Changing a minibinder against a Streptomycetaceae thioesterase domain

The surface this binder covers, on a thioesterase domain-containing protein from Streptomycetaceae, consists of an exposed strand edge and a neighbouring helix with both charged and nonpolar side chains. The 64-residue binder pairs its first and fourth strands with that edge through backbone hydrogen bonds. All structures and binding effects here are computed, not measured, and the predictions may be mistaken.

Target sequence: MPSYTYPCPLRWADADAYGHINNAMFLRYMEEARTRMFREVLAEDEAGRRRHAFVVSRASLDFRAPLHYREDPVDVHVRVAQSRAVSFELTYEIRDADQLYADGATTIVAYNLDTGRPRRLTDTELAFLDRCTEH

Starting binder: HNQRIDIHFFPDPDDPDGVRLAEITVRWKDDDGNPHEEVQNQPVELRLNEDGELVPFVVFAYLS

Modelled complex:
């Protein structure tokens, strides 16, 4: 079971002239999904967000089938694949019940923008990641 | 259609303003089933999204 499912809206502007969602937009859909998933552990103010930031260090995507624009959302399933002291990996499926459009992964590094360096995940962040991997 | 991309984001050593460089590897098979690979390097803009994540803003439309 995925740790989180985001019903991702598709936008008319995401598609080409033939109605195919641009493959680059799948990275944006992954971002939207993980942003929603991690909302509860984000710092409330800008100074806190800078000290407790995240940076995507790697991303991958396999394109499986074309996705056409439509009014109904596509599901983005997110899983926590592994976590480490300063980083974690998320995996993604972008799909309907019967059709996988893309699957991928991101490696995310905890980061302190004030120092410009990787930081350790906080206890709150680690507890959240553990809850996501247990289900 | 069976295209795969891999992206590695890292600091641009020639840009002290923190613009990250993306190394993008695209892999696919042609109609005869032969594998192909193309590597592209481009600078990326970073943006802080509404949830405090620095995200690379990589724009591509089927890497050629």
């Amino acid at each position: 079971m995925p740790s989180y499912t985001y019903p991702c809206p598709l936008r008319w502007a995401d598609a080409d002239a033939y109605g195919h969602i641009n493959n680059a937009m799948f990275l944006r859909y992954m971002e939207e999904a993980r942003t929603r998933m991690f909302r509860e552990v984000l710092a409330e103010d800008e100074a806190g967000r800078r000290r407790h930031a995240f940076v995507v260090s790697r991303a991958s995507l396999d394109f499986r089938a074309p996705l056409h624009y439509r009014e109904d959302p596509v599901d983005v399933h997110v899983r926590v694949a592994q976590s480490r002291a300063v980083s974690f990996e998320l995996t993604y499926e972008i799909r309907d019940a019967d059709q996988l459009y893309a699957d991928g992964a991101t490696t995310i590094v905890a980061y302190n923008l004030d120092t410009g360096r990787p930081r350790r995940l906080t206890d709150t962040e680690l507890a959240f990641l553990d809850r996501c991997t247990e289900h | 259609h069976n295209q795969r991309i891999d992206i590695h984001f890292f600091p641009d050593p020639d840009d002290p303003d923190g613009v990250r460089l993306a190394e993008i590897t695209v892999r696919w098979k042609d109609d005869d089933g032969n594998p192909h690979e193309e590597v592209q390097n481009q600078p990326v803009e970073l943006r802080l999204n509404e949830d405090g994540e620095l995200v690379p803003f990589v724009v591509f439309a089927y890497l050629s």

Each variant is made from the incumbent, the best design so far, and compared with it. Target residues are marked as such; all others belong to the binder.

1. What follows from Q3->M in the first strand and F60->E in a loop? The variant ranks about level with the start, which remains the incumbent. M3 keeps the backbone hydrogen bond to target F63 and adds packing against it, while E60 gives up the phenylalanine's contacts with target A24 and L27. The gain and loss may offset each other.

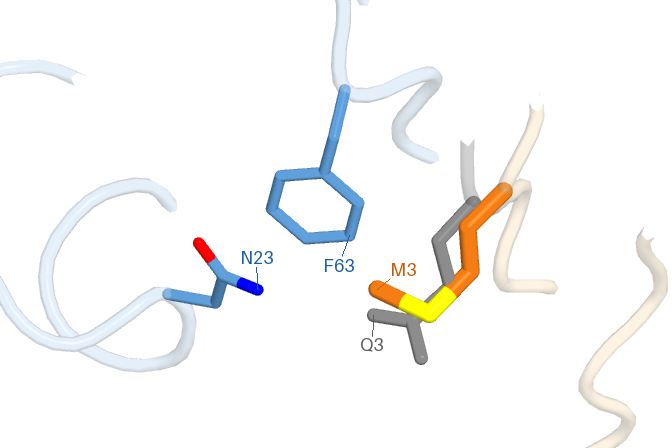
Q3->M near target N23 and F63, with the old side chain gray, the new one orange and target residues blue. Dashes in these pictures mark polar contacts in a single prediction; the text follows the consensus of the predictions, so the two can differ.

2. How does the design fare with added positive charge, from Q3->K and, in the second strand, E23->R? Its rank hardly moves, and neither change is kept. K3 preserves the backbone bond to target F63, which needs no particular side chain. Position 23 has no stable contact with the target with either charge.

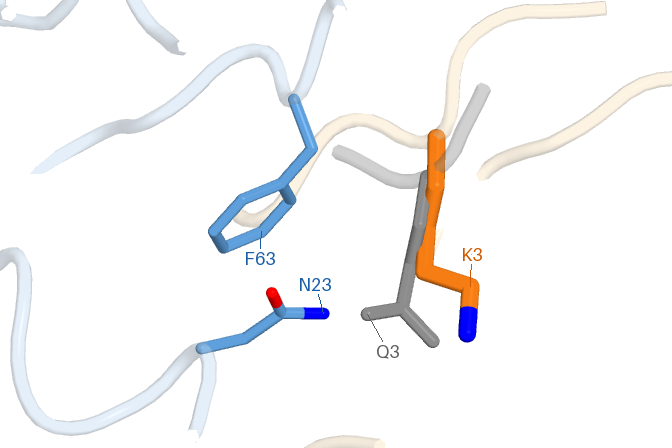
Q3->K beside target N23 and F63.

3. What is the effect of Q3->S, R47->G in the third strand and A61->Y in a loop? The calculation disfavors them, and the incumbent stays. S3 retains its backbone bond, and position 61 remains out of contact. G47 loses the salt bridge to target E31, the binder shifts, and N49 also loses its hydrogen bond to that glutamate. Removing the arginine is the likeliest cause, though it is not isolated.

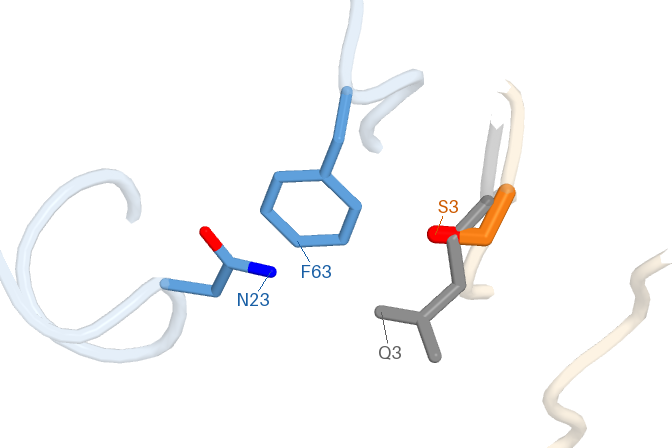
Q3->S with target N23 and F63.

4. What happens when two loop aromatics are replaced, through F60->V and Y62->Q? The ranking is essentially unchanged, and so is the incumbent. F60 rests against target A24 and L27, and Y62 against target N23, whereas neither replacement holds a contact. These rings therefore seem to contribute little in the starting design.

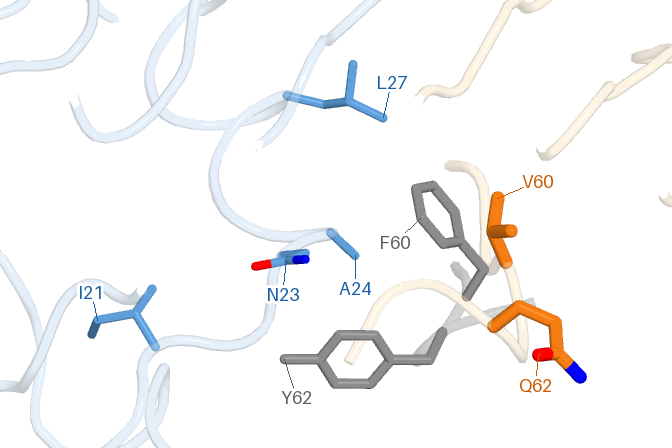
F60->V and Y62->Q near target I21, N23, A24 and L27.

5. Where do I5->V in the first strand, H36->V in the third and D51->G in a loop leave the design? It ranks higher and becomes the incumbent. V5 keeps the backbone bond to target L61 and the packing against target F63, but no longer packs against that leucine. Position 36 makes no contact before or after. G51 gives up a salt bridge to target R39 and only grazes target T35 and L42, while D17 gains a salt bridge to target R50. The contacts do not clearly explain the improvement; glycine may ease the turn into the fourth strand.

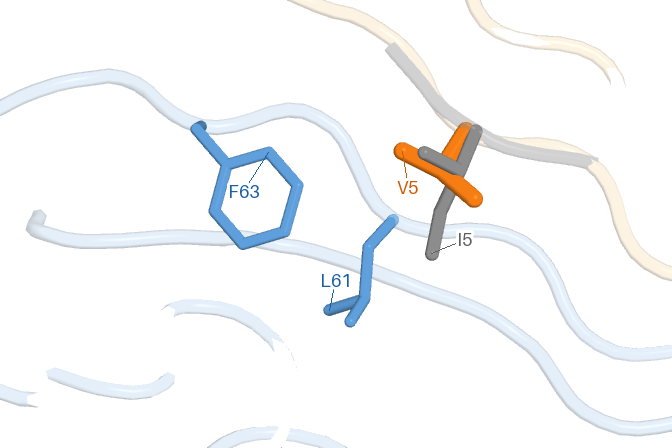
I5->V beside target L61 and F63.

6. What comes of R47->T together with G52->M and E53->K in the fourth strand? The modelled interface deteriorates, and the variant is dropped. The salt bridges from R47 to target E31 and from E53 to target R34 disappear. M52 lies against target R34, F38 and F54 in a shifted pose, but positions 52 and 54 lose their backbone bonds to target F54. New packing apparently fails to replace the strand pairing and matched charges.

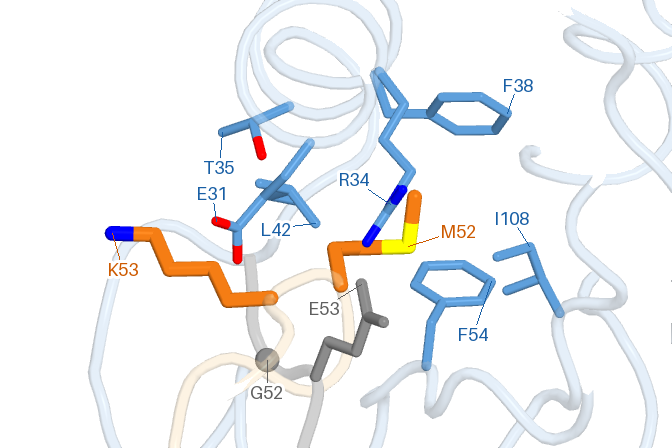
G52->M and E53->K among target E31, R34, F38 and F54, with the old binder laid onto the new pose.

7. How do H1->S at the amino terminus and V55->Q in the fourth strand compare with the incumbent? They come out about even and are not carried forward. S1 loses only glancing contacts with target F63 and R64. Q55 leans on target E31, as valine does, and its amide adds a hydrogen bond to target R34, with no evident net benefit.

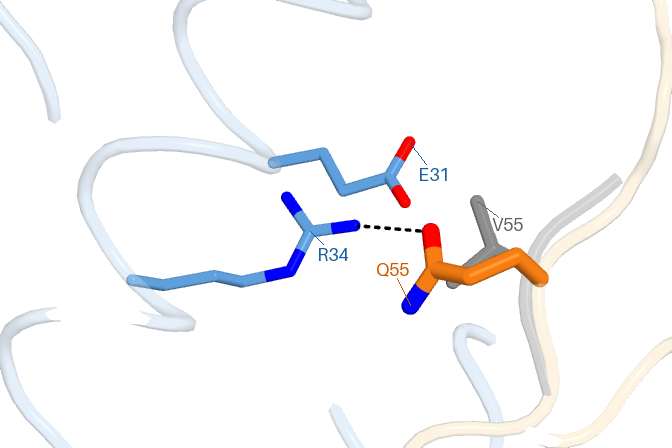
V55->Q with target E31 and R34.

8. What do I7->A and F9->Y, both in the first strand, produce? The result is a poorer predicted binder, so the incumbent stands. The backbone bonds to target A59 and S57 survive, and Y9 covers target V56 and S57 as F9 does. These contacts leave the decline unexplained, although D17 loses its salt bridge to target R50. Alanine may support the strand less well, or the tyrosine hydroxyl may be awkward to accommodate.

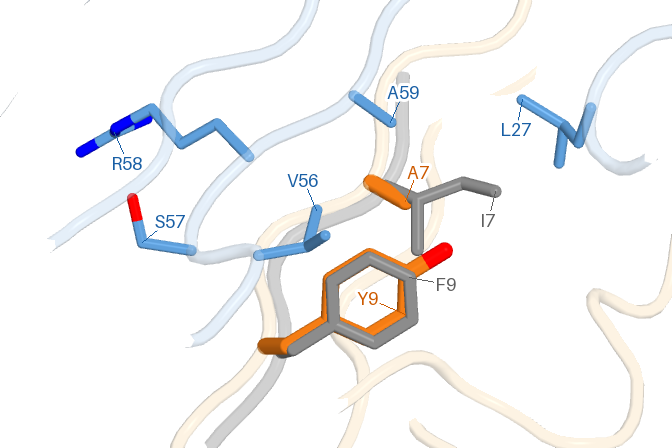
I7->A and F9->Y near target L27 and V56 through A59.

9. What is the outcome of combining Q3->F, F9->H and Y62->N? The variant ranks far lower and is discarded. In the incumbent, Q3 pairs with target F63, F9 sits against target V56 and S57, and Y62 just brushes target N23. The variant cannot be placed reliably, so its contacts are unknown. A more polar ring at position 9 is a plausible culprit, since positions 3 and 62 have tolerated other changes.

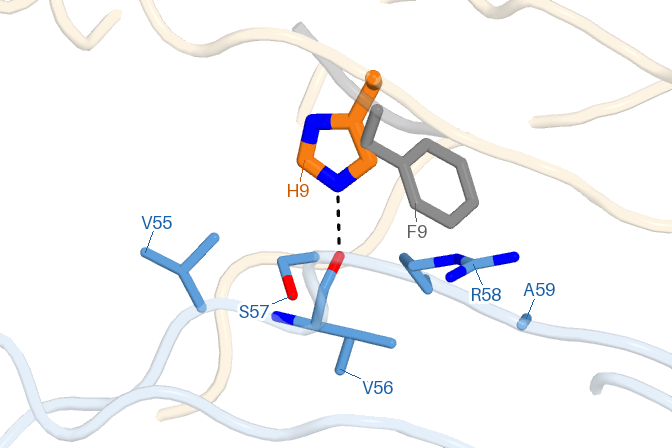
F9->H alongside target V55 through A59.

10. How does the calculation treat R4->Q in the first strand, with G52->E and F60->L? It strongly disfavors the set, and none is kept. Beforehand, R4 forms a salt bridge with target D62, G52 pairs with target F54, and F60 touches target N23 and A24. Afterwards there is no dependable pose to inspect. Taken with variant 6, this hints that position 52 needs glycine's small size or backbone freedom, though neither variant tests it alone.

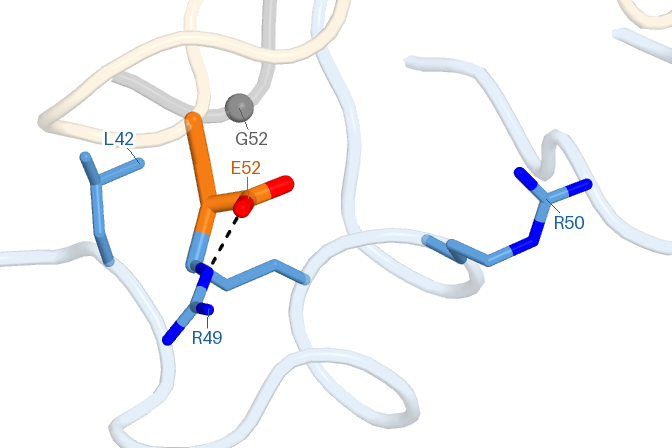
G52->E near target L42, R49 and R50.

11. What if Q3->M returns, now with V59->P in a loop? The modelled interface improves greatly, making this the incumbent. M3 again adds packing against target F63, a good match between a flexible nonpolar chain and an aromatic ring. Neither valine nor proline at 59 holds the target, but V58 now meets target L27, and hydrogen bonds form from H8 to target R58 and from D17 to target Y111. Since M3 brings no net gain in variant 1, proline may be helping by restraining the loop, but the credit belongs to the pair.

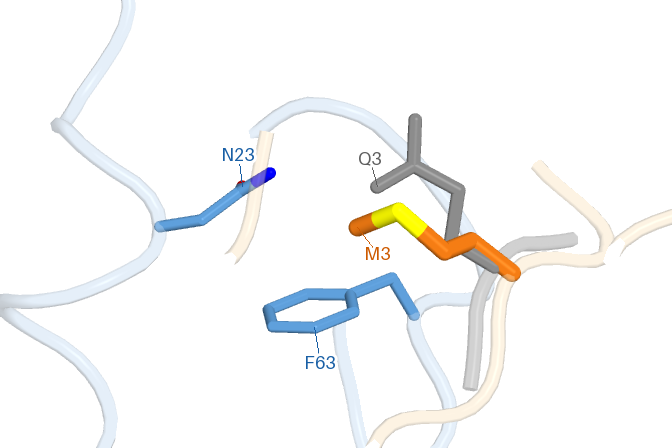
Q3->M next to target N23 and F63.

12. Where does a variant with V26->I in the second strand, V55->Q and F60->E rank? It falls far below the incumbent and is set aside. Position 26 stays out of contact, Q55 adds its hydrogen bond to target R34, and E60 sits more firmly against target A24 than F60 does. Elsewhere, R47 loses its salt bridge to target E31 and D17 its bond to target Y111. The cost may lie in these indirect losses.

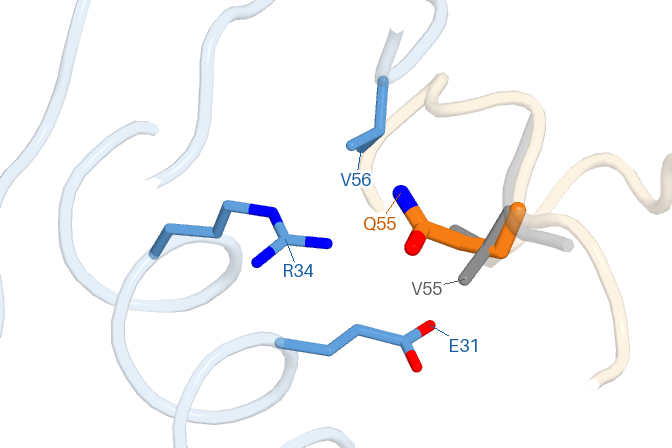
V55->Q among target E31, R34 and V56.

13. And what of V55->Q paired with E23->K? This is a much poorer predicted binder, leaving the incumbent in place. Position 23 remains off the interface. Q55 again bonds to target R34, while the hydrogen bonds from H8 to target R58 and from D17 to target Y111 vanish. Glutamine is common to this variant and the previous one, yet tolerated in variant 7, so any penalty probably depends on the surrounding design, which now includes M3 and P59.

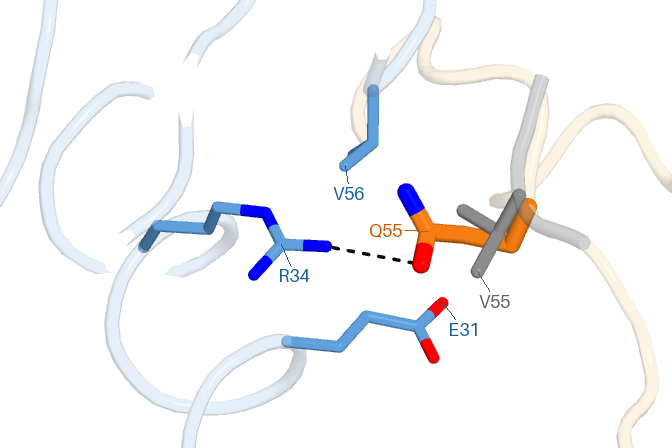
V55->Q shown with target E31, R34 and V56.

14. What results from R4->I with F60->E? The calculation favors the pair, and both enter the incumbent. I4 still lies against target D62 without the salt bridge; its branched side chain may suit the strand. Whereas F60 only skims target A24, E60 settles against target N22 and N23 and hydrogen-bonds to the backbone of target N23 and A24. A carboxylate suits the exposed amides at the start of a helix. Variants 1 and 12 contain E60 without these bonds or any improvement, so its value seems to depend on context.

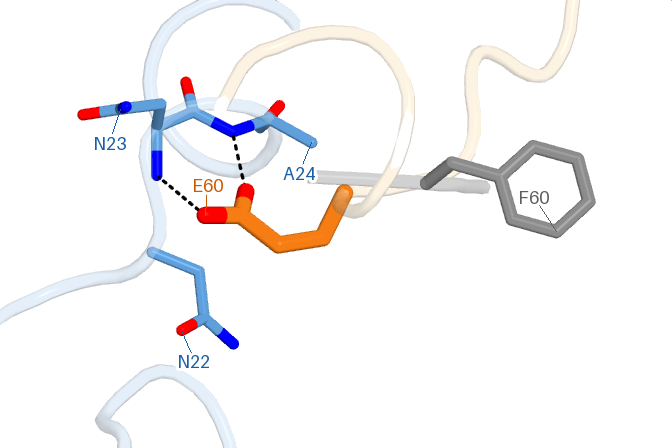
F60->E beside target N22, N23 and A24.

15. What happens with H1->S and the reversal I4->R? The design ranks lower, so I4 stays. Position 1 has only marginal contact either way. R4 restores the salt bridge to target D62, but F9 loses its packing against target R58, and P56 against target V56. Because H1->S appears harmless in variant 7, the comparison suggests that isoleucine serves position 4 better, despite the opposite charge available to arginine.

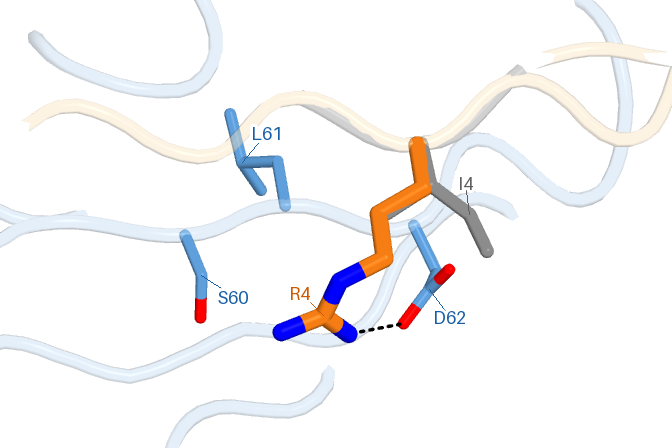
I4->R opposite target S60, L61 and D62.

16. How do L46->F in the third strand, V55->Q and the loop change V58->K fare together? The modelled interface deteriorates sharply, and the incumbent is retained. F46 gains contact with target V55, and Q55 hydrogen-bonds to target E31. However, K58 trades valine's nonpolar contact with target L27 for a faint approach to the like-charged target R28, and L54 comes away from target Y111 and L113. Lost hydrophobic packing may outweigh the additions, but the changes cannot be separated.

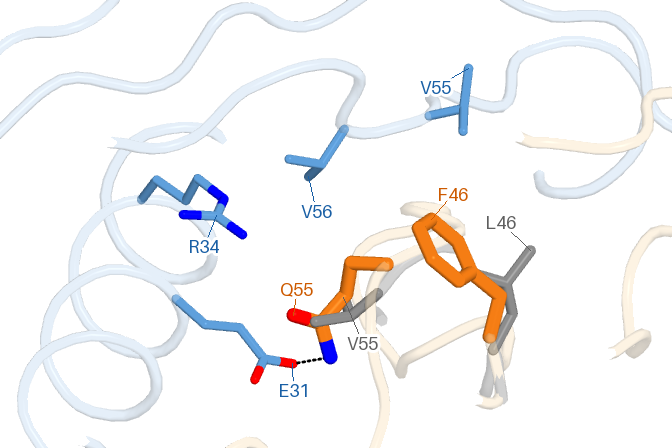
V55->Q and L46->F with target E31, R34, V55 and V56.

17. What is the effect of R20->E in the second strand and R47->P? The calculation heavily disfavors them, and neither is adopted. In the incumbent, R20 lightly touches target V55 and Y111, while R47 forms a salt bridge with target E31 despite the nearby target R28. No trustworthy placement emerges for the variant. Proline removes both the charge and a backbone amide hydrogen, so it could disrupt the third strand as well as the salt bridge.

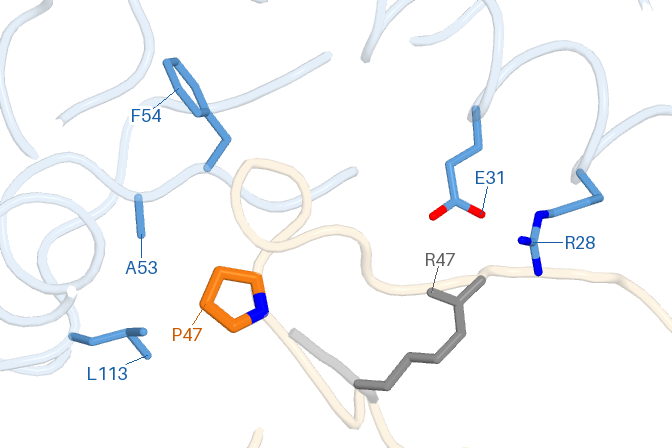
R47->P near target R28, E31 and F54, with the variant laid onto the earlier design's pose.

The best design is variant 14, which ranks far above the start and has a confidently predicted interface. It carries Q3->M, R4->I, I5->V, H36->V, D51->G, V59->P and F60->E.

Final binder: HNMIVDIHFFPDPDDPDGVRLAEITVRWKDDDGNPVEEVQNQPVELRLNEGGELVPFVPEAYLS

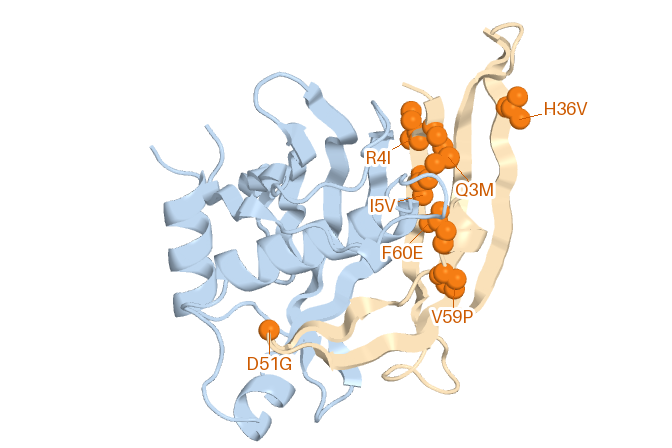
The whole final complex, with the target pale blue, the binder pale orange and side chains that differ from the start as orange spheres.

The predictions favor a binder that pairs along the target's strand edge, with its first strand bonded to target S57, A59, L61 and F63, and with G52 and L54 bonded to target F54. Nonpolar side chains accompany this pairing: M3 and V5 against target F63, I4 and I7 along the strand, F9 over target V56 to R58, and L54 against target V55, Y111 and L113.

At the helix, the favored designs match charges, setting R47 against target E31 and E53 against target R34. The best also places nonpolar V58 on target L27 and acidic E60 at the start of the helix, with G51 and P59 possibly shaping the loops.

The predictions argue against replacing R47 or G52, making position 9 more polar, or introducing glutamine at 55 once M3 and P59 are present. Each warning is an inference from combined changes. An added hydrogen bond or salt bridge is not enough to raise a design's rank, so it should be weighed against what the rest of the modelled interface loses.